Scientist: The target is a Lon N-terminal domain-containing protein from Moritella, possibly just one domain of it. Its sequence is: MQSTQLALFPLPSHILPNGRLPLRIIEERYIRMIKDSAKTMTGFGIVMIDSKQTGPFGRISPIGTHVKIVDFYPLDDGFLGIVVEGVDRFIIDDITVEDDGLKIAEIHHISNWPDQNITEQDRYLTDKLTDIFNQHPDLDELYCSKEMNNASWISQRWLELLPIPVERKQILLQQANCTHTLQVLKELMPI

The starting design is a helical minibinder of 92 residues: MEDEEEKVKKILKSKVKFKIKRIKKLVKKLGKKDKKASDKLKKLIDLGNDIMNAKNIKDLEKGYEKFLKAYIDFYKYLLQDDELWSLFRKNR

Where does it sit?

Colleague: Against the target's strand residues V70 to P74 and L80, and nearby helical residues including I31, K35, A38 and E141. The structures are computed, and each effect on binding comes from a calculation rather than an experiment. Each candidate is compared with the incumbent, the best design so far.

Scientist: Take R22->Y + L79->W + R92->Q. Binder R22 rests on target P74, L79 on target K35 and F72, and R92 grazes target D76 to G78.

Colleague: This candidate ranks lower, and no reliable pose emerges. Tryptophan may crowd the space leucine fills, but the three substitutions can't be separated.

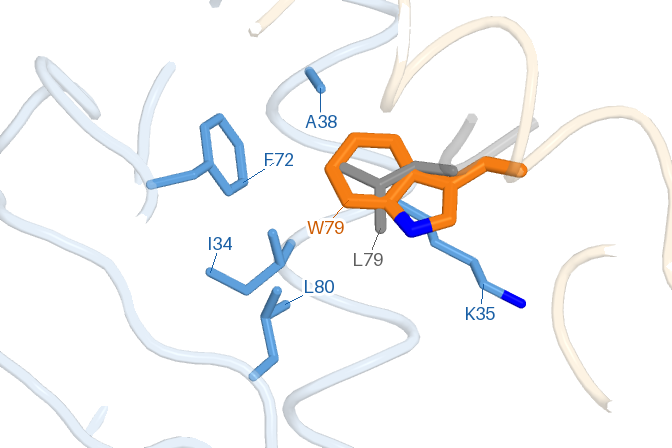
L79->W near target I34, K35, A38, F72 and L80, with the old side chain gray, the new one orange and target residues blue. Each close-up shows one of several predicted models, with close polar atoms joined by dashes; only those that persist from model to model count as bonds in the text.

Scientist: What about K76->I? That lysine lies against target A38.

Colleague: It is predicted to be very harmful, leaving the binder's placement uncertain. Perhaps branched isoleucine fits poorly where a flexible chain lay.

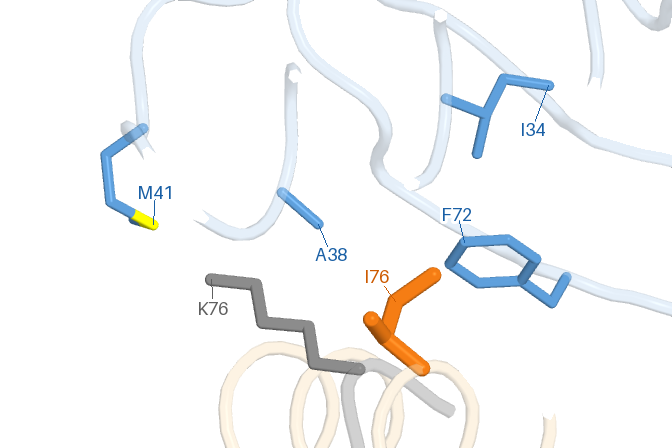
K76->I near target I34, A38, M41 and F72.

Scientist: And R22->S alone, where arginine meets target P74?

Colleague: It ranks higher and becomes the incumbent. Serine still touches P74, and binder Y75 now reaches target L80. A smaller side chain may let the helices settle better.

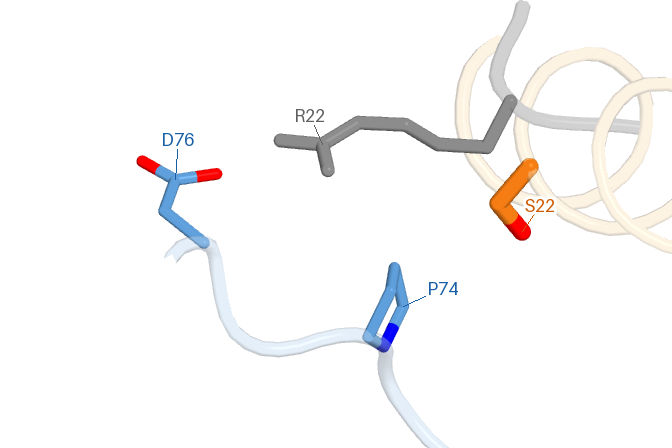
R22->S beside target P74 and D76.

Scientist: How does L68->F fare? The leucine only brushes target V70 and D71.

Colleague: Lower in the ranking. Phenylalanine presses against both, but a greasy ring is probably a poor neighbour for the aspartate's charge.

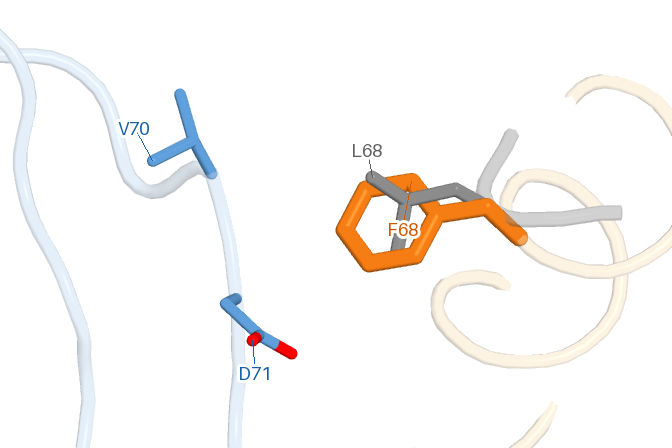
L68->F beside target V70 and D71.

Scientist: In I72->N, the isoleucine being replaced contacts target V70, D71 and F72.

Colleague: That is predicted to be helpful, and it is kept. Asparagine stays against F72 and hydrogen-bonds to the V70 backbone, likely satisfying a polar group on the strand that isoleucine cannot.

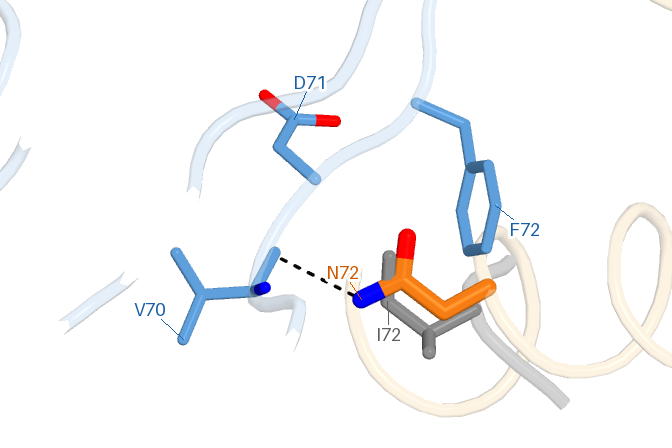
I72->N with target V70, D71 and F72.

Scientist: Then Y75->W, where tyrosine sits on target F72 and L80?

Colleague: The candidate ranks higher and takes over. Tryptophan covers target F72, Y73, P74 and L80, so its broader ring seems to suit this hydrophobic patch. Binder Q80 gains a hydrogen bond to the target's K35 backbone and binder F88 meets target F79, though binder D82 loses its salt bridge to K35.

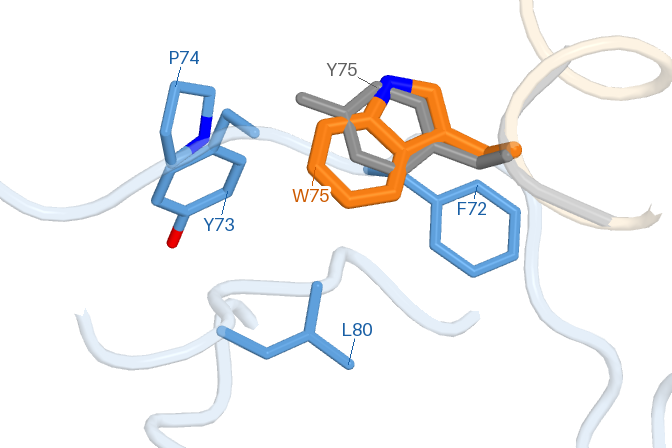
Y75->W with target F72, Y73, P74 and L80.

Scientist: What of E61->K? The glutamate has no lasting target contact.

Colleague: It is predicted to be harmless, with no gain, so the incumbent stays. Lysine just skims target C144, and binder W85 loses touch with target L80. Position 61 is probably too peripheral to matter.

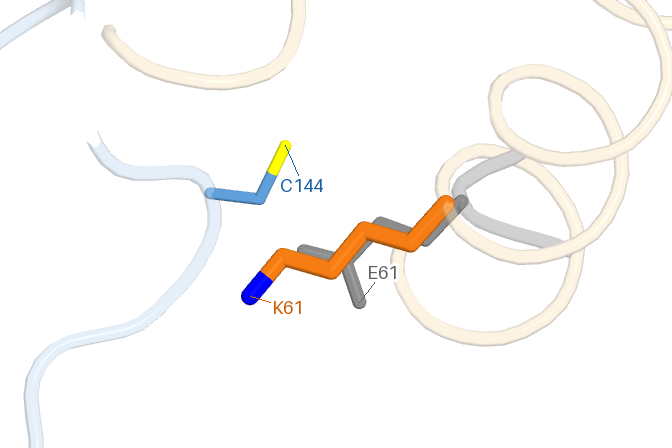
E61->K near target C144.

Scientist: Consider Q80->K, replacing the glutamine bonded to the target's K35 backbone.

Colleague: It ranks lower. Lysine lies on target K39 without that bond, although binder D82 regains its salt bridge. Positive charge beside two target lysines is the likely cost.

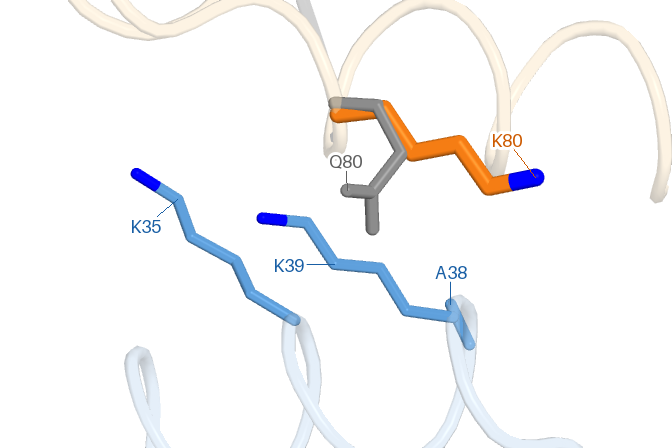
Q80->K near target K35, A38 and K39.

Scientist: And K19->Y, at a salt bridge with target D71?

Colleague: The prediction is that it's very harmful. Tyrosine touches D71 and hydrogen-bonds to it, but a neutral hydroxyl apparently cannot replace the charge pairing.

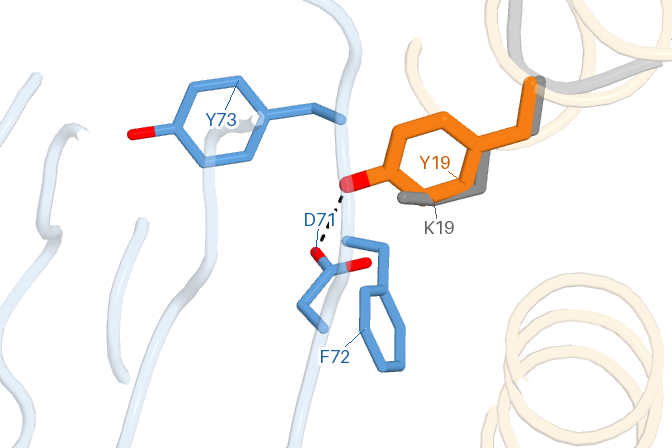
K19->Y with target D71, F72 and Y73.

Scientist: Now I11->L + F88->R + N91->D. Binder I11 touches target E141, F88 nestles among target P74, G78, F79 and L80, and N91 has no regular partner.

Colleague: Together they rank far lower. Leucine keeps E141 and aspartate finds no partner. Arginine bonds to the G78 backbone and touches F79, but leaves P74 and L80. Binder D82 regains target K35, while binder L79 loses it and binder K7 loses its salt bridge to target D140. Removing the ring may be responsible, but that isn't isolated.

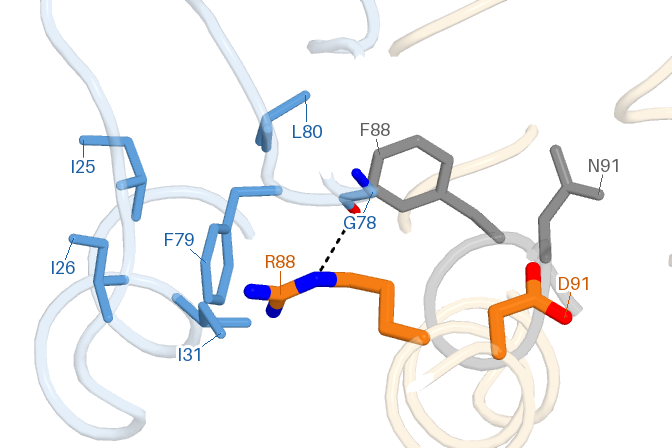
F88->R + N91->D near target I26, I31, G78, F79 and L80, with the old binder overlaid on the new pose.

Scientist: What happens with W85->Y? The tryptophan lies across target I31, K35 and L80.

Colleague: That candidate ranks lower. Tyrosine keeps I31 and hydrogen-bonds to target E28, but gives up K35 and L80. Binder I11, Y71 and L79 also lose contacts, suggesting that the larger ring helps seat the whole binder.

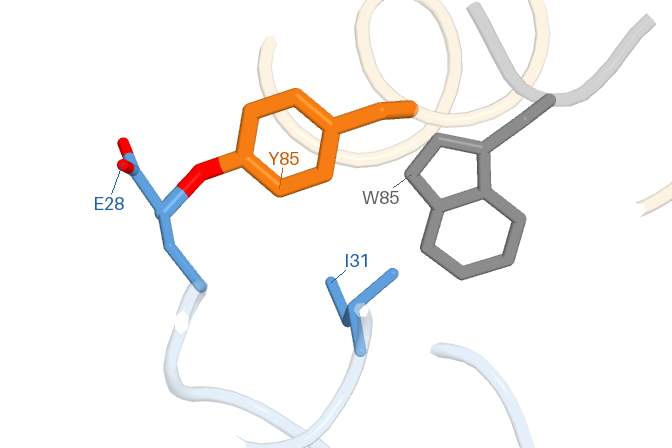
W85->Y beside target E28 and I31, with the old binder overlaid on the new pose.

Scientist: Suppose N72->K, where asparagine bonds to the target's V70 backbone and touches its F72.

Colleague: Predicted to be very harmful. Lysine contacts both residues without the hydrogen bond, and probably brings charge into a confined spot.

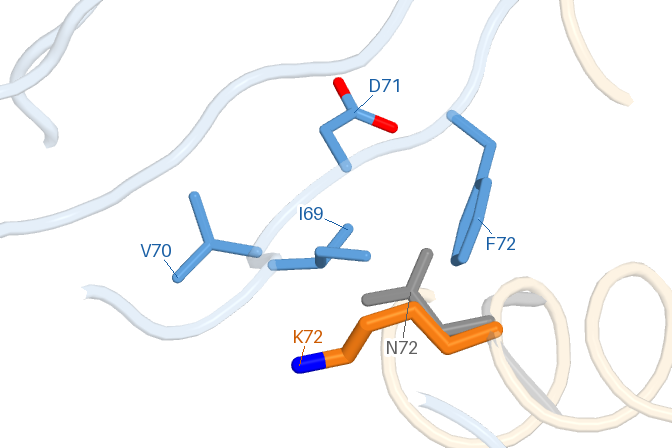
N72->K with target I69, V70, D71 and F72.

Scientist: How about L79->E, at the leucine against target K35 and F72?

Colleague: It ranks far lower, with no dependable pose. Despite the nearby lysine, burying a carboxylate against phenylalanine is presumably costly.

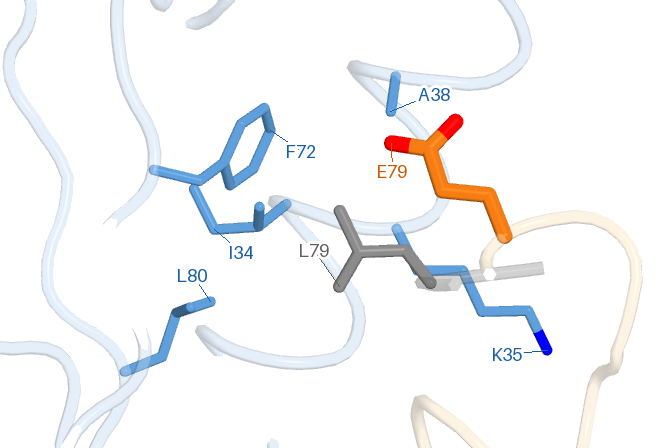
L79->E near target I34, K35, A38, F72 and L80.

Scientist: And N72->Y, again replacing the asparagine that meets target V70 and F72?

Colleague: Far lower than the incumbent. Tyrosine reaches target M41, I69 and F72 but lacks the backbone bond. Binder K7 loses target D140 and binder Y71 no longer rests against target F72, so the bulk may shift the binder.

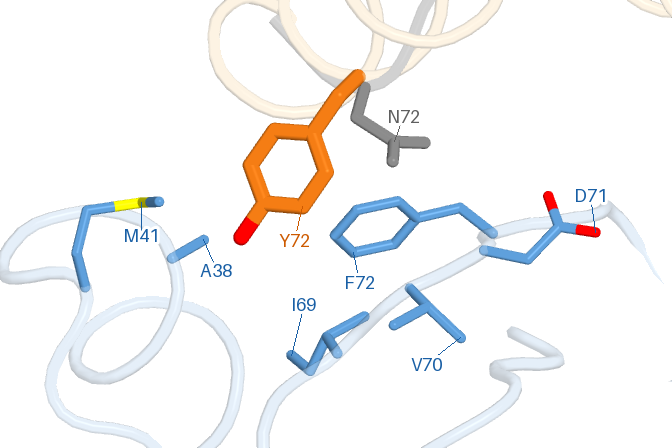
N72->Y with target A38, M41, I69, V70, D71 and F72.

Scientist: Next is F18->R + K66->I + L68->Q. Binder F18 and K66 make no consistent target contact, and L68 grazes target V70 and D71.

Colleague: The combination is predicted to be helpful and becomes the incumbent. Arginine forms a salt bridge with target E141, glutamine hydrogen-bonds to D71 and the V70 backbone, and isoleucine stays clear. Binder K15 adds contact with E141, while W75 loses target Y73. Either new polar pairing could explain the gain, so no single substitution gets credit.

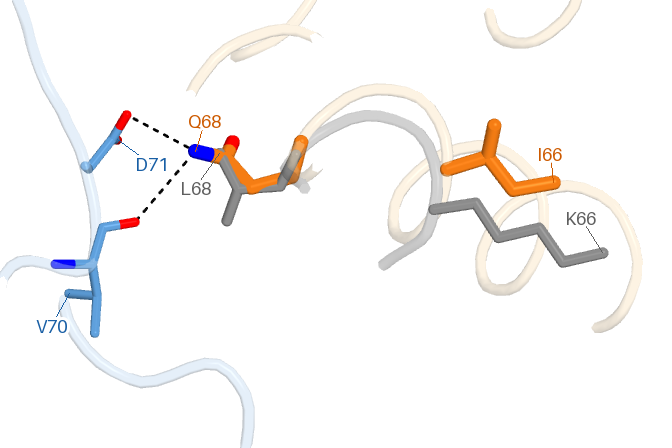
L68->Q + K66->I near target V70 and D71.

Scientist: What does L26->V do? That leucine is out of contact with the target.

Colleague: It ranks about level and isn't kept. Valine also stays clear, which likely explains it, though binder K15 rests less closely on target E141.

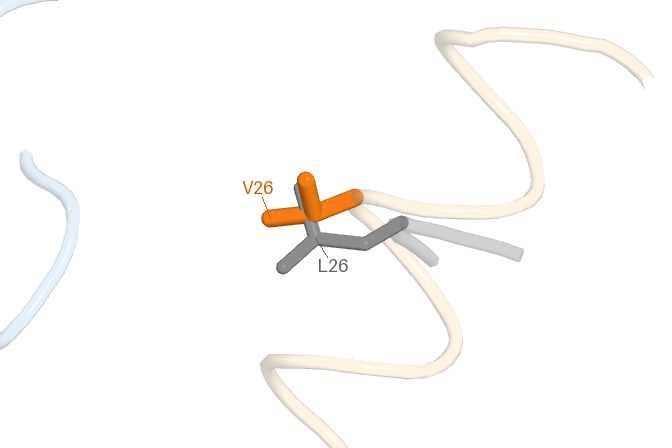
L26->V, with no target residue near enough to draw.

Scientist: And S14->R, where the serine has no stable target contact?

Colleague: Predicted to be harmless, but the incumbent remains. Arginine pairs with target E141, and binder N91 touches target D77. With binder R18 already engaging E141, another salt bridge may be redundant.

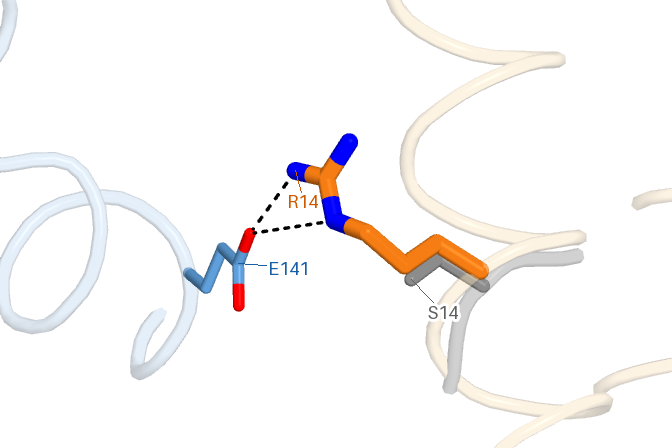
S14->R beside target E141.

Scientist: Then Q80->L? The glutamine bonds to the target's K35 backbone and touches its K39.

Colleague: The ranking is essentially unchanged, so glutamine stays. Leucine lies against both lysines, probably along their hydrocarbon stems. The hydrogen bond therefore looks dispensable, which supports charge as lysine's problem here.

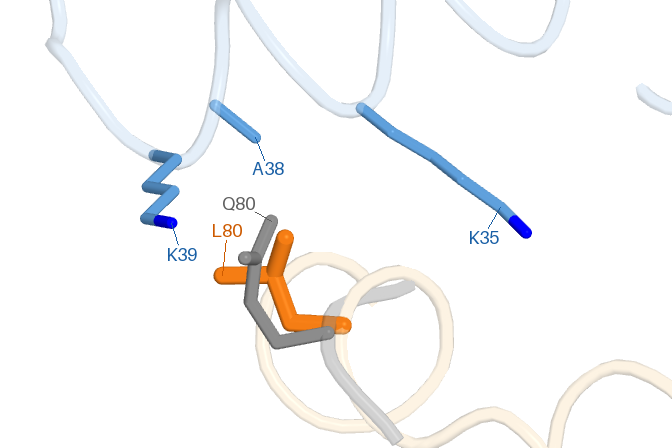
Q80->L near target K35, A38 and K39.

Scientist: Which design is best overall?

Colleague: The one carrying F18->R + R22->S + K66->I + L68->Q + I72->N + Y75->W. It ranks far higher than the start, with a confidently predicted interface: MEDEEEKVKKILKSKVKRKIKSIKKLVKKLGKKDKKASDKLKKLIDLGNDIMNAKNIKDLEKGYEIFQKAYNDFWKYLLQDDELWSLFRKNR

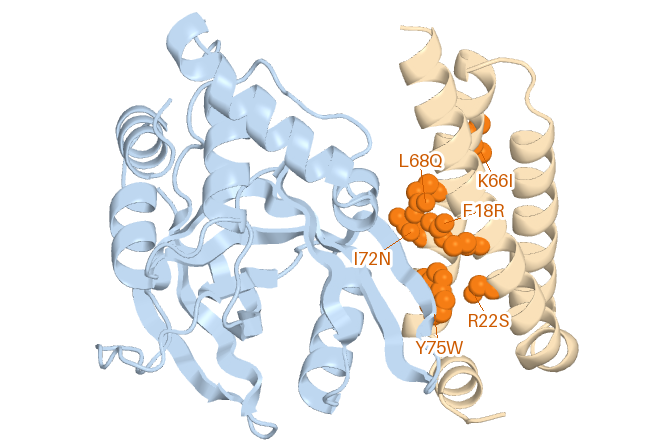
The final complex, with the target pale blue, the binder pale orange and side chains that differ from the start as orange spheres.

Scientist: So what does this target want from a binder?

Colleague: The predictions favor hydrophobic side chains around target F72, P74, L80 and I31, supplied by binder Y71, W75, L79, W85 and F88. Tryptophan outranks tyrosine at both 75 and 85. Along the target's V70 and D71 they favor polar partners: a compact asparagine at binder 72, lysine at 19 and possibly glutamine at 68. Binder K7, R18 and R89 pair with target D140, E141 and E28, though their individual value is untested. Serine is preferred to arginine at binder 22, lysine suits 76, and 80 accepts glutamine or leucine.

On the binder, they argue against glutamate at 79, lysine at 72 or 80, isoleucine at 76, and aromatic rings at 19, 68 or 72. An added contact helps, it seems, only when its chemistry suits the spot and it supplies something missing.